# An acidic helix beside a greasy strand: a design review of an antibody against a bacterial endonuclease

The target is a bacterial endonuclease, an enzyme that cuts nucleic acid strands internally. The site poses a mixed problem. Acidic side chains on and around a helix call for positive charge, while a neighbouring patch of aromatic and aliphatic side chains calls for greasy, well-filled contact. A binder has to serve both without placing a charge where it has no partner.

Target sequence: MWFCYIVKCSDSSYYVGITKDLESRVSEHNAGYGSAYTAARRPVRLLWYEEHETRSSATKREGQIKRWRRAQKETLIAERSHSPV

Starting antibody, heavy and light variable domains: VH: QVQLVQSGAEVKKPGASVKVSCKASGYTSTSYSDHWVRQAPGQGLEWMGTIADPYLGTNYAQKFQGRVSMTRDTSTSTVYMELSSLRYEDTAVYYCARAPGRRTRRGGEKITKYLEYWGQGTLVTVSS VL: QSVLTQPASVSGSPGQSITISCTGTSSDVGSDYEISWYQQHPGKAPKLMIYEDSKRPSGVSSRFSGSKSGNTASLTISGLQAEDEADYYCFSRIGFRVYVFGGGTKLTVL

Co-folded model of the target and the binder:
């Protein structure tokens, strides 16, 4: 199982990624070991995720979402409230 | 070394709410999840929900959605479980438990999926 | 039906080996399926005996072993002793941050 996900950074920007272990990946971001982008913008909070059977499917979805404008990302997040809130 | 100490037993009337506390000591990692588990008299263990670091938040068993709230006070190392609209069948021992974090080879932490540390339990009796 | 199924009871004599099964349903396809096992004596909090299918915490006797094949996990207790008489529960994640206990197995040492 792969996850495609969106976190909200401390500056209110969004970061899109993929992982096999979403709980641990969010922890890595907040410990400063996730990416250079999120390390500079801690804390980050999980807003949205989507399950994918393959890495390829998750990667395609990640690329699609990264190209979206902010309003499109926000529409996606609002349509799916599976995130712990 | 690691201890989870829970608040004392409670007696409540149907329709009331109860809030059980669980204070952790001797644990310094921030990458862990806390779980609440209950056990009615003569019954098995029932998972109620989990709370992780403040950035992952909570997730509750479907049975308790809308009646349970789990919160954390990091300044006191205390986690809380509140159960509202109590019924007679909510009479149970309520346990807190912790799934620890483990360091990965990449320098981050993995939140484990097993309950290594347990509180002593809090009996909640719902009686009129 | 996302239920971990255990036998209600098992029994054995001192010195024997016994095995407790824990069977998941197909509804967990694609989840990270790791089993842990807990021992509970009357009036006590549960104690972790096996984690990540087969690992023992420090302080747990090597008489306890765990295994998993397909959707079935097994807890084996060798050299059965009177103090092993307790309830035993399996526990697994069945979805993203969703967990379940098995129904529990009462072990009687005769």
């Amino acid at each position: 199982m792969w996850f495609c996900y969106i976190v909200k950074c401390s500056d209110s920007s969004y970061y899109v990624g993929i992982t096999k272990d979403l709980e641990s990946r969010v922890s890595e971001h907040n410990a400063g070991y996730g990416s250079a982008y999120t390390a500079a913008r801690r804390p980050v909070r999980l807003l949205w995720y989507e399950e994918h059977e393959t890495r390829s499917s998750a990667t395609k979805r990640e690329g699609q979402i990264k190209r979206w404008r902010r309003a499109q990302k926000e529409t996606l997040i609002a349509e799916r409230s599976h995130s712990p809130v | 070394q690691v201890q989870l100490v829970q608040s004392g037993a409670e007696v409540k009337k149907p329709g009331a709410s109860v809030k059980v506390s669980c204070k952790a000591s001797g644990y310094t990692s921030t990458s862990y999840s806390d779980h609440w588990v209950r056990q009615a008299p003569g019954q098995g263990l029932e998972w109620m929900g989990t709370i992780a670091d403040p950035y992952l938040g909570t997730n509750y068993a479907q049975k308790f959605q809308g009646r349970v709230s789990m919160t954390r006070d990091t300044s006191t190392s205390t986690v809380y479980m509140e159960l509202s609209s109590l019924r007679y069948e909510d009479t149970a021992v309520y346990y807190c438990a912790r799934a620890p974090g483990r360091r990965t080879r990449r320098g981050g932490e993995k939140i484990t999926k097993y309950l290594e540390y347990w509180g002593q339990g809090t009996l909640v009796t719902v009686s009129s | 039906q996302s239920v971990l199924t255990q036998p209600a009871s098992v029994s054995g004599s001192p010195g024997q080996s016994i095995t407790i099964s824990c069977t998941g349903t197909s509804s967990d396809v694609g989840s990270d399926y790791e089993i842990s096992w807990y021992q509970q004596h009357p009036g006590k909090a549960p104690k972790l005996m096996i984690y990540e299918d087969s690992k023992r915490p420090s302080g747990v006797s090597s008489r306890f072993s765990g295994s998993k094949s397909g959707n079935t996990a097994s807890l084996t207790i060798s050299g059965l002793q009177a103090e092993d008489e307790a309830d035993y529960y399996c526990f697994s994640r069945i979805g993203f941050r969703v967990y379940v206990f098995g129904g529990g197995t009462k072990l009687t040492v005769l």

Numbering runs sequentially along each chain as shown. Every structure and every effect on binding described here is computed, and nothing has been measured in an experiment.

In the starting model, light Phe96 sits among target Phe3, Leu22, Glu23, Leu46 and Tyr49. Light Arg93 and Arg97 both form salt bridges with target Glu23, and heavy Lys113 forms one with target Asp21. Heavy Tyr55 packs on target Asn30, Pro43 and Val44, and heavy Leu56 on target Glu23 and Val26. Each step below is judged against the parent sequence, meaning the best design so far.

## 1. Heavy S31D, heavy L56Y, light R97A

If heavy S31D, heavy L56Y and light R97A are introduced into the binder together, predicted binding to the target weakens. The parent sequence stays as it was. Heavy Ser31, in CDR-H1, hydrogen-bonds to target Ser27; heavy Leu56, in CDR-H2, covers target Glu23 and Val26; light Arg97, in CDR-L3, pairs with target Glu23. The new contacts cannot be modelled reliably. Ala97 has no charge to offer Glu23, which probably contributes, but the three swaps are not separated.

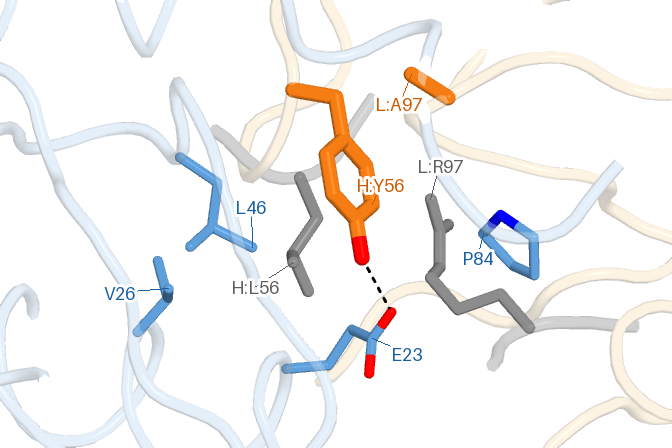
Old side chains in gray, new ones in orange and the target in blue: heavy L56Y and light R97A near target Glu23, Val26, Leu46 and Pro84. These views use one predicted model apiece and draw its polar contacts as dashes; only those that persist from model to model count as bonds in the text.

## 2. Heavy Y55F, heavy G57A, heavy G108K

The way I see it, the combination of heavy Y55F, heavy G57A and heavy G108K is a predicted loss for binding, and it is not carried forward. Heavy Tyr55 packs on target Asn30, Pro43 and Val44, and its backbone bonds to that of target Leu46. Heavy Gly57 has no steady contact, and heavy Gly108, in CDR-H3, only grazes target Tyr33. The variant's own contacts are unresolved. Phe55 keeps the aromatic ring and loses only the hydroxyl, so the fault may lie with any of the three swaps.

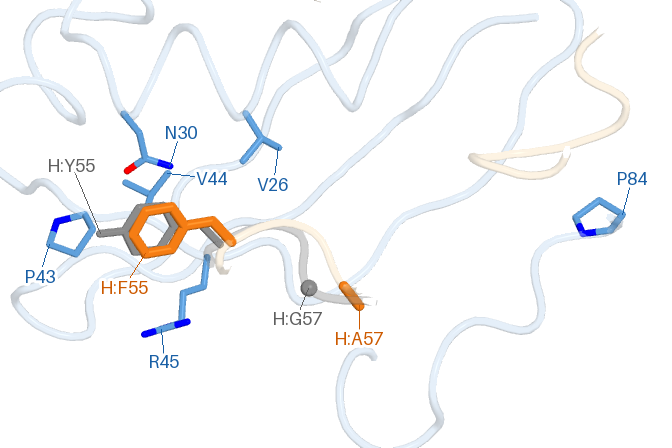
Heavy Y55F and heavy G57A, with target Val26, Asn30, Pro43, Val44, Arg45 and Pro84.

## 3. Heavy S31L, heavy Y55L, light G30L

For heavy S31L, heavy Y55L and light G30L together, predicted binding to the target is lower, so the parent sequence is unchanged. Leu31 cannot make the side-chain hydrogen bonds that Ser can, and Leu55 gives up the aromatic ring that lies on target Asn30, Pro43 and Val44. Light Gly30, in CDR-L1, has no steady contact to lose. The model does not settle where the new side chains go. The missing ring is a plausible cause, though not an isolated one.

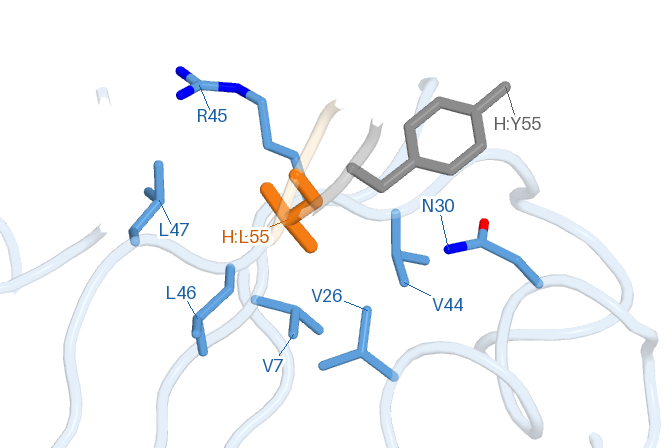
Heavy Y55L laid onto the earlier design's pose, with target Val7, Val26, Asn30, Val44, Arg45, Leu46 and Leu47.

## 4. Heavy Y55E, heavy T58E

If heavy Y55E and heavy T58E are introduced into the binder, predicted binding to the target weakens, and both swaps are dropped. Position 55 again starts from aromatic packing on target Asn30, Pro43 and Val44, while heavy Thr58 makes only slight contact with target Pro84. No trustworthy placement emerges for either Glu. A likely reason is that Glu55 puts a negative charge where Tyr packs on uncharged neighbours, but T58E could share the blame.

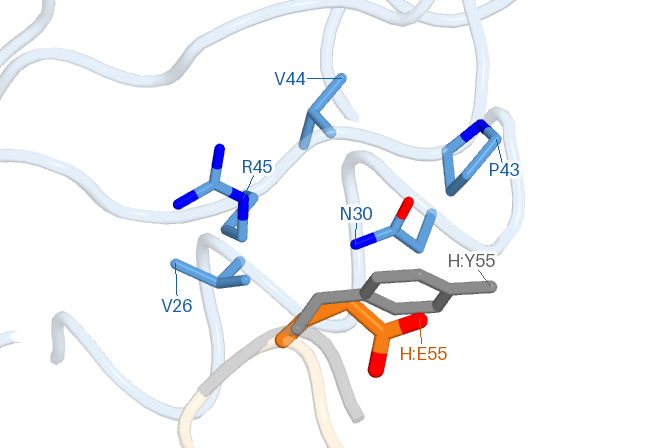
Heavy Y55E, with target Val26, Asn30, Pro43, Val44 and Arg45.

## 5. Heavy T58Q

The way I see it, heavy T58Q is a predicted non-event for binding, and the parent sequence keeps Thr58. The side chain exchanges a faint touch on target Pro84 for an equally faint one on target Val85. Elsewhere, heavy Lys110 now packs on target Ser24. Thr and Gln are both uncharged and polar, and neither makes a substantial contact here, which probably explains the small effect.

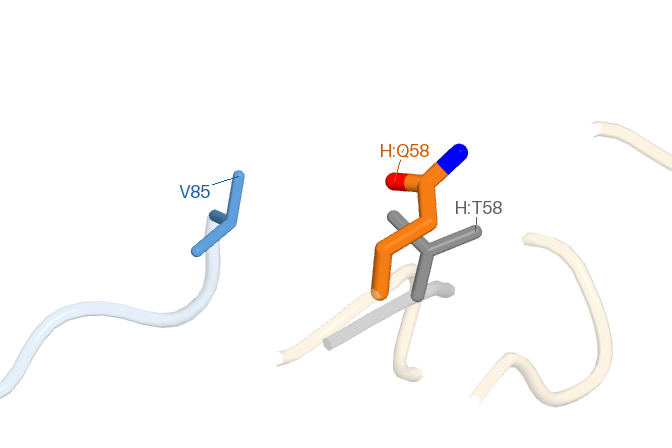
Heavy T58Q beside target Val85.

## 6. Heavy L56R, heavy G107P, light F96L

For heavy L56R, heavy G107P and light F96L together, predicted binding to the target is lower, and none is kept. Heavy Leu56 packs on target Glu23 and Val26, heavy Gly107 skims target Tyr33, and light Phe96 fills the space among target Phe3, Leu22, Glu23, Leu46 and Tyr49. The replacement contacts remain uncertain. Leu96 is still greasy but smaller and has no ring, so it probably fills that space less well. The other two swaps may also cost something.

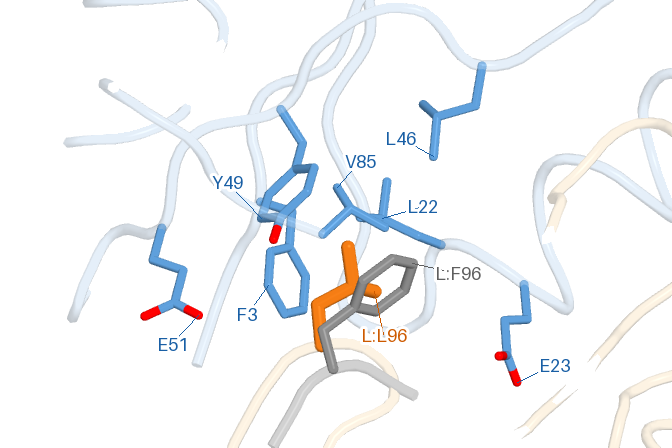
Light F96L, with target Phe3, Leu22, Glu23, Leu46, Tyr49, Glu51 and Val85.

## 7. Heavy P54E, heavy G107E, light R97L

If heavy P54E, heavy G107E and light R97L are introduced into the binder, predicted binding to the target improves by a large margin, and all three enter the parent sequence. Heavy Pro54 had no steady contact; Glu54 forms a salt bridge with target Arg45, and its backbone also bonds to that residue. Heavy Glu107 packs on target Tyr33. Light Leu97 gives up the salt bridge but still packs on target Glu23, with a backbone hydrogen bond to it. Heavy Tyr55 shifts from target Asn30 towards Arg45, and heavy Ile111 loses its backbone bond to target Ser24. The new opposite-charge pair at Arg45 probably helps, but the gain belongs to the set.

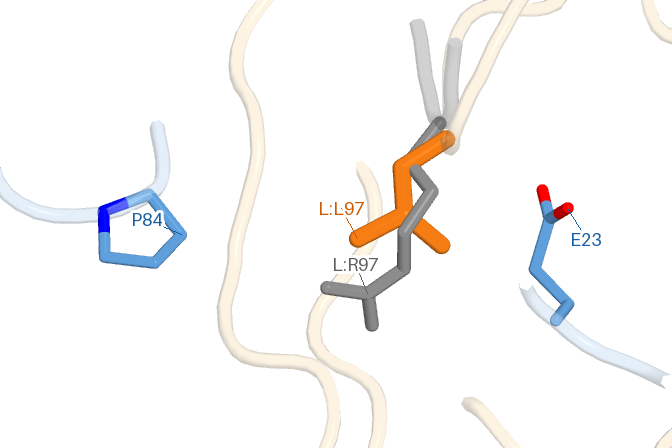
Light R97L, with target Glu23 and Pro84.

## 8. Light L97T

The way I see it, light L97T is a large predicted loss for binding, and Leu97 stays. In the parent sequence this residue packs on target Glu23 and bonds to it through its backbone. With Thr, the model gives no dependable view of either contact. Thr is smaller and more polar than Leu, so it probably gives poorer cover over Glu23. This swap is made alone, so the predicted drop belongs to it.

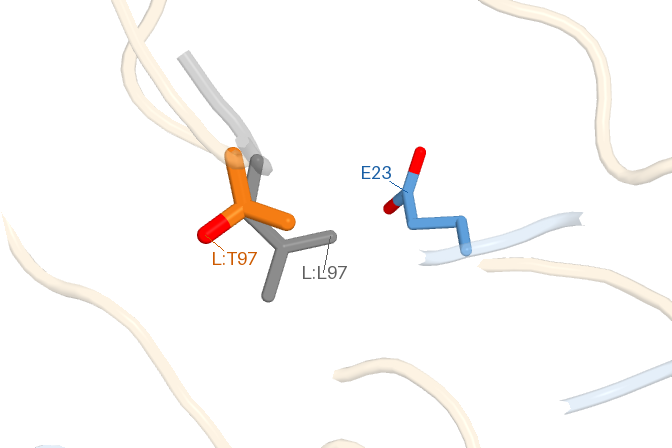
Light L97T beside target Glu23.

## 9. Heavy I111T

For heavy I111T, predicted binding to the target is steady, and the parent sequence keeps Ile111. This CDR-H3 side chain only brushes target Ser24 and Ser27, and Thr111 has no lasting contact at all. Meanwhile light Arg93 picks up a salt bridge with target Asp21. With so little contact to lose at 111, a small effect is unsurprising.

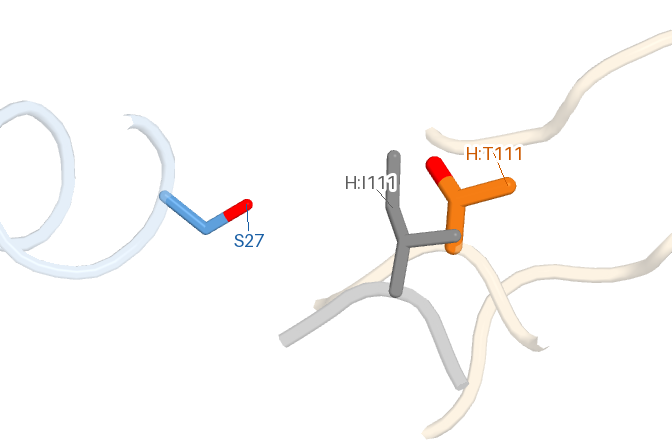
Heavy I111T beside target Ser27.

## 10. Heavy E107G

If heavy E107G is introduced into the binder, predicted binding to the target improves, and Gly107 returns to the parent sequence. Glu107 packs on target Tyr33, whereas Gly107 merely grazes it. The contacts alone would suggest the opposite result, so they do not explain it. Because the swap is made alone, it also suggests that Glu107 was not what made step 7 succeed.

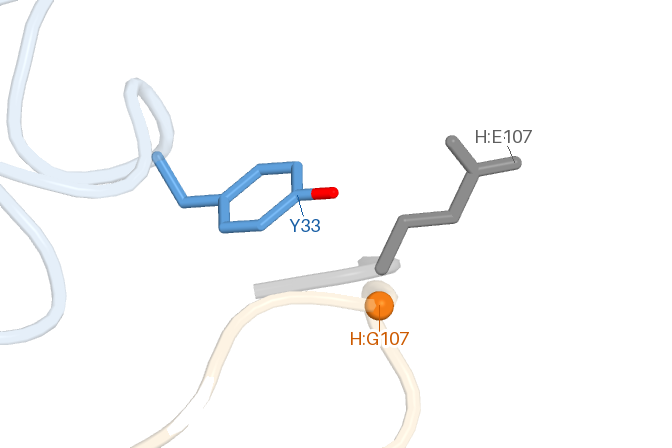
Heavy E107G beside target Tyr33.

## 11. Heavy N59A, heavy G107L, light F96R

The way I see it, heavy N59A, heavy G107L and light F96R together are a large predicted loss for binding, and the parent sequence stands. Heavy Asn59 touches target Pro84 lightly, and heavy Gly107 does the same at target Tyr33. Light Phe96 is far more buried in contacts, now reaching target His82 as well as Phe3, Leu22, Glu23, Leu46 and Tyr49. The variant's contacts are not reliably modelled. Arg96 probably suffers from bringing charge into a largely greasy pocket, though the swaps are not tested apart.

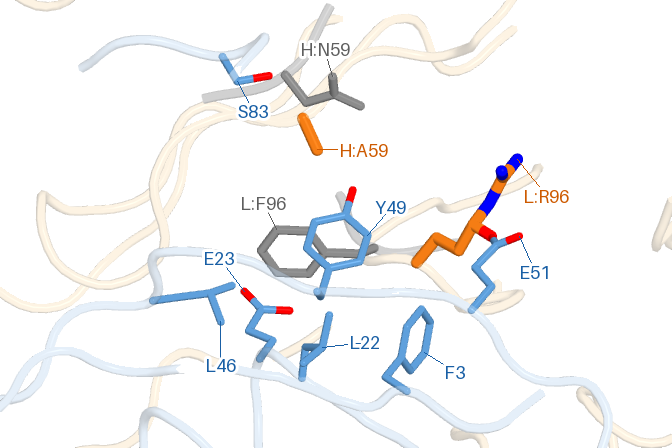
Light F96R and heavy N59A, with target Phe3, Leu22, Glu23, Leu46, Tyr49, Glu51 and Ser83.

## 12. Heavy G108Y, light R93K

For heavy G108Y and light R93K together, predicted binding to the target is higher, and both join the parent sequence. Heavy Gly108 only skims target Ala31 and Tyr33; Tyr108 packs on both, and on target Ser27 and Glu28. Light Lys93 keeps the packing and the salt bridge that Arg93 makes with target Glu23. The larger contact surface of Tyr108 is the likelier source of the gain, but the pair is not separated.

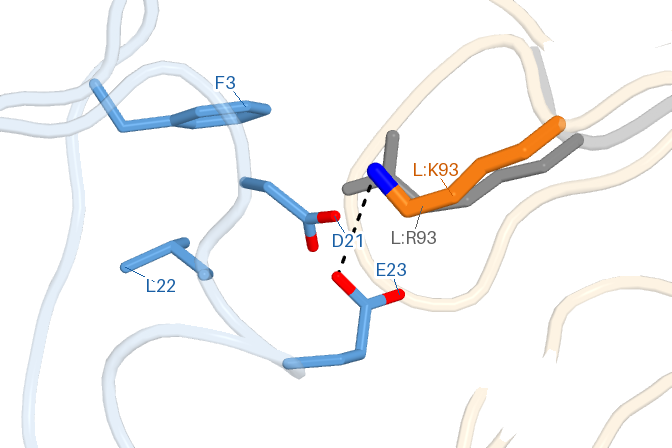
Light R93K, with target Phe3, Asp21, Leu22 and Glu23.

## 13. Heavy Y108D, light L97V

If heavy Y108D and light L97V are introduced into the binder, predicted binding to the target weakens by a large margin, and neither is kept. Heavy Tyr108 packs on target Ser27, Glu28, Ala31 and Tyr33, while light Leu97 holds target Glu23 by packing and a backbone bond. The new arrangement is too uncertain to read. Asp108 would bring a negative charge towards Glu28, a probable penalty, while the shorter Val97 may add its own.

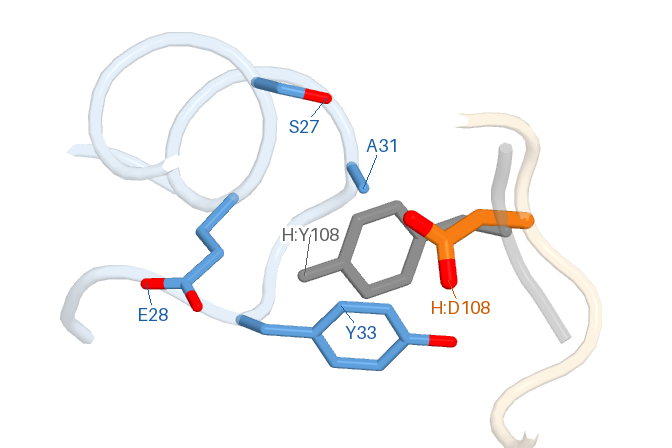
Heavy Y108D, with target Ser27, Glu28, Ala31 and Tyr33.

## 14. Light L97F

The way I see it, light L97F is a large predicted loss for binding, and Leu97 remains. Phe97 keeps both of Leu's listed contacts with target Glu23: the packing and the backbone hydrogen bond. The contacts therefore do not explain the drop. Since nothing else changes, the result still shows that a bigger greasy side chain is not predicted to be a safe substitute here.

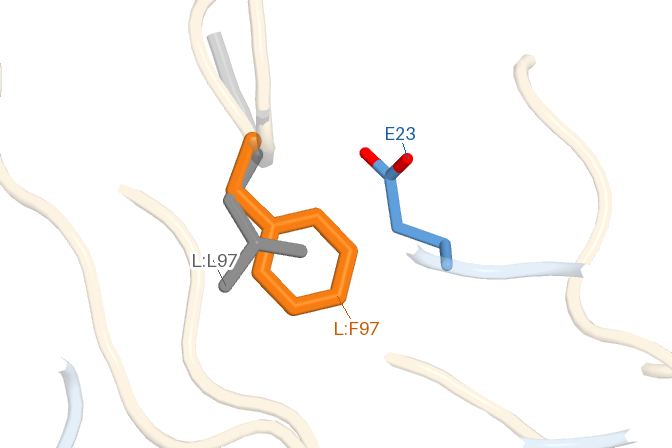
Light L97F beside target Glu23.

## 15. Heavy T58S, heavy N59K, light Y33M

For heavy T58S, heavy N59K and light Y33M together, predicted binding to the target is higher, and all three are carried forward. Heavy Ser58 lightly touches target His82 and Val85, where Thr58 had no steady contact. Heavy Asn59 packs on target Val85; Lys59 instead packs on target Tyr49 and hydrogen-bonds to it. Light position 33, in CDR-L1, has no steady contact before or after. The new Tyr49 contacts probably account for some of the gain, though no swap is isolated.

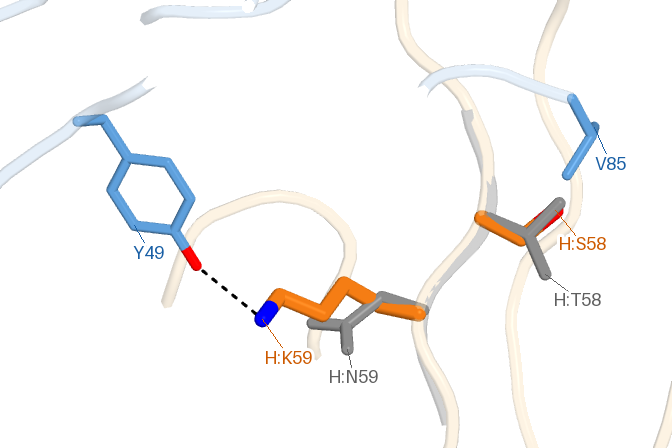
Heavy N59K and heavy T58S, with target Tyr49 and Val85.

## 16. Heavy G57K, heavy K110L, light K93R

If heavy G57K, heavy K110L and light K93R are introduced into the binder, predicted binding to the target weakens by a large margin, and the parent sequence is retained. Lys57 loses Gly57's light touches on target His82, Ser83, Pro84 and Val85, while Leu110 gains packing on target Ser24. Light Arg93 no longer forms the salt bridge with target Glu23 and only brushes target Lys20 and Asp21. The whole pose shifts: heavy Leu56 loses its backbone bond to target His82, and light Phe96 its packing there. The lost charge pair probably hurts, but Arg93 made that pair earlier, so Arg itself need not be at fault.

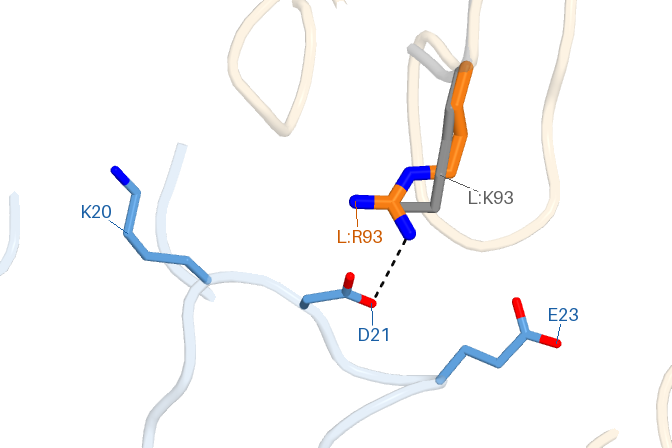
Light K93R, with target Lys20, Asp21 and Glu23.

## The resulting design

The best design overall is the one reached at step 15. It differs from the start by heavy P54E, T58S, N59K and G108Y, and light Y33M, R93K and R97L. Its predicted binding is far better than the starting antibody's.

Final sequence: VH: QVQLVQSGAEVKKPGASVKVSCKASGYTSTSYSDHWVRQAPGQGLEWMGTIADEYLGSKYAQKFQGRVSMTRDTSTSTVYMELSSLRYEDTAVYYCARAPGRRTRRGYEKITKYLEYWGQGTLVTVSS VL: QSVLTQPASVSGSPGQSITISCTGTSSDVGSDMEISWYQQHPGKAPKLMIYEDSKRPSGVSSRFSGSKSGNTASLTISGLQAEDEADYYCFSKIGFLVYVFGGGTKLTVL

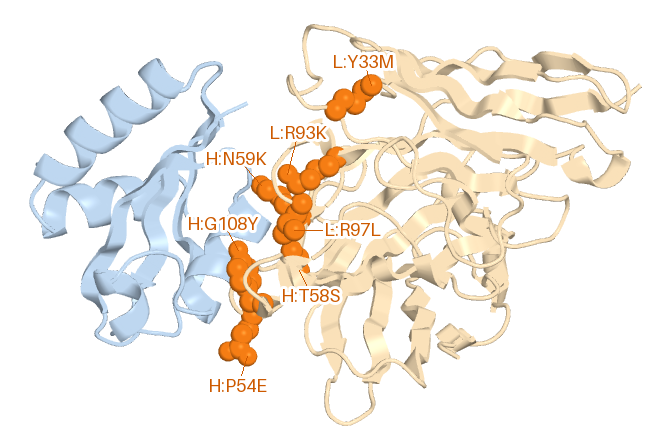
The whole final complex, with the target in pale blue, the binder in pale orange and the side chains that differ from the start as orange spheres.

## What this target wants from a binder

The predictions favor a greasy centre ringed by matched charges. Light Phe96 carries the centre, and both Leu and Arg there appear in losing sets. Light 97 gives the clearest lesson: Leu is favored, while Thr and Phe each fail alone, and Val fails in company. Heavy Tyr55 and Leu56 are best left as they are, although every replacement there was tested alongside other swaps.

Around that centre, the predictions favor positive charge facing the target's acids, with light Lys93 at Glu23 and heavy Lys113 at Asp21, and heavy Glu54 facing the target's Arg45. Heavy 108 appears to want a broad aromatic such as Tyr, with Lys and Asp both in losing sets. Heavy 59 appears to suit Lys, which reaches target Tyr49. Heavy 107 is better as Gly than Glu, for reasons the contacts do not show.

Heavy 58 and 111 tolerate at least one polar swap each, so they offer little leverage. What to avoid is charge in the greasy pocket, negative charge near target Glu28, and the assumption that keeping a contact keeps the predicted binding.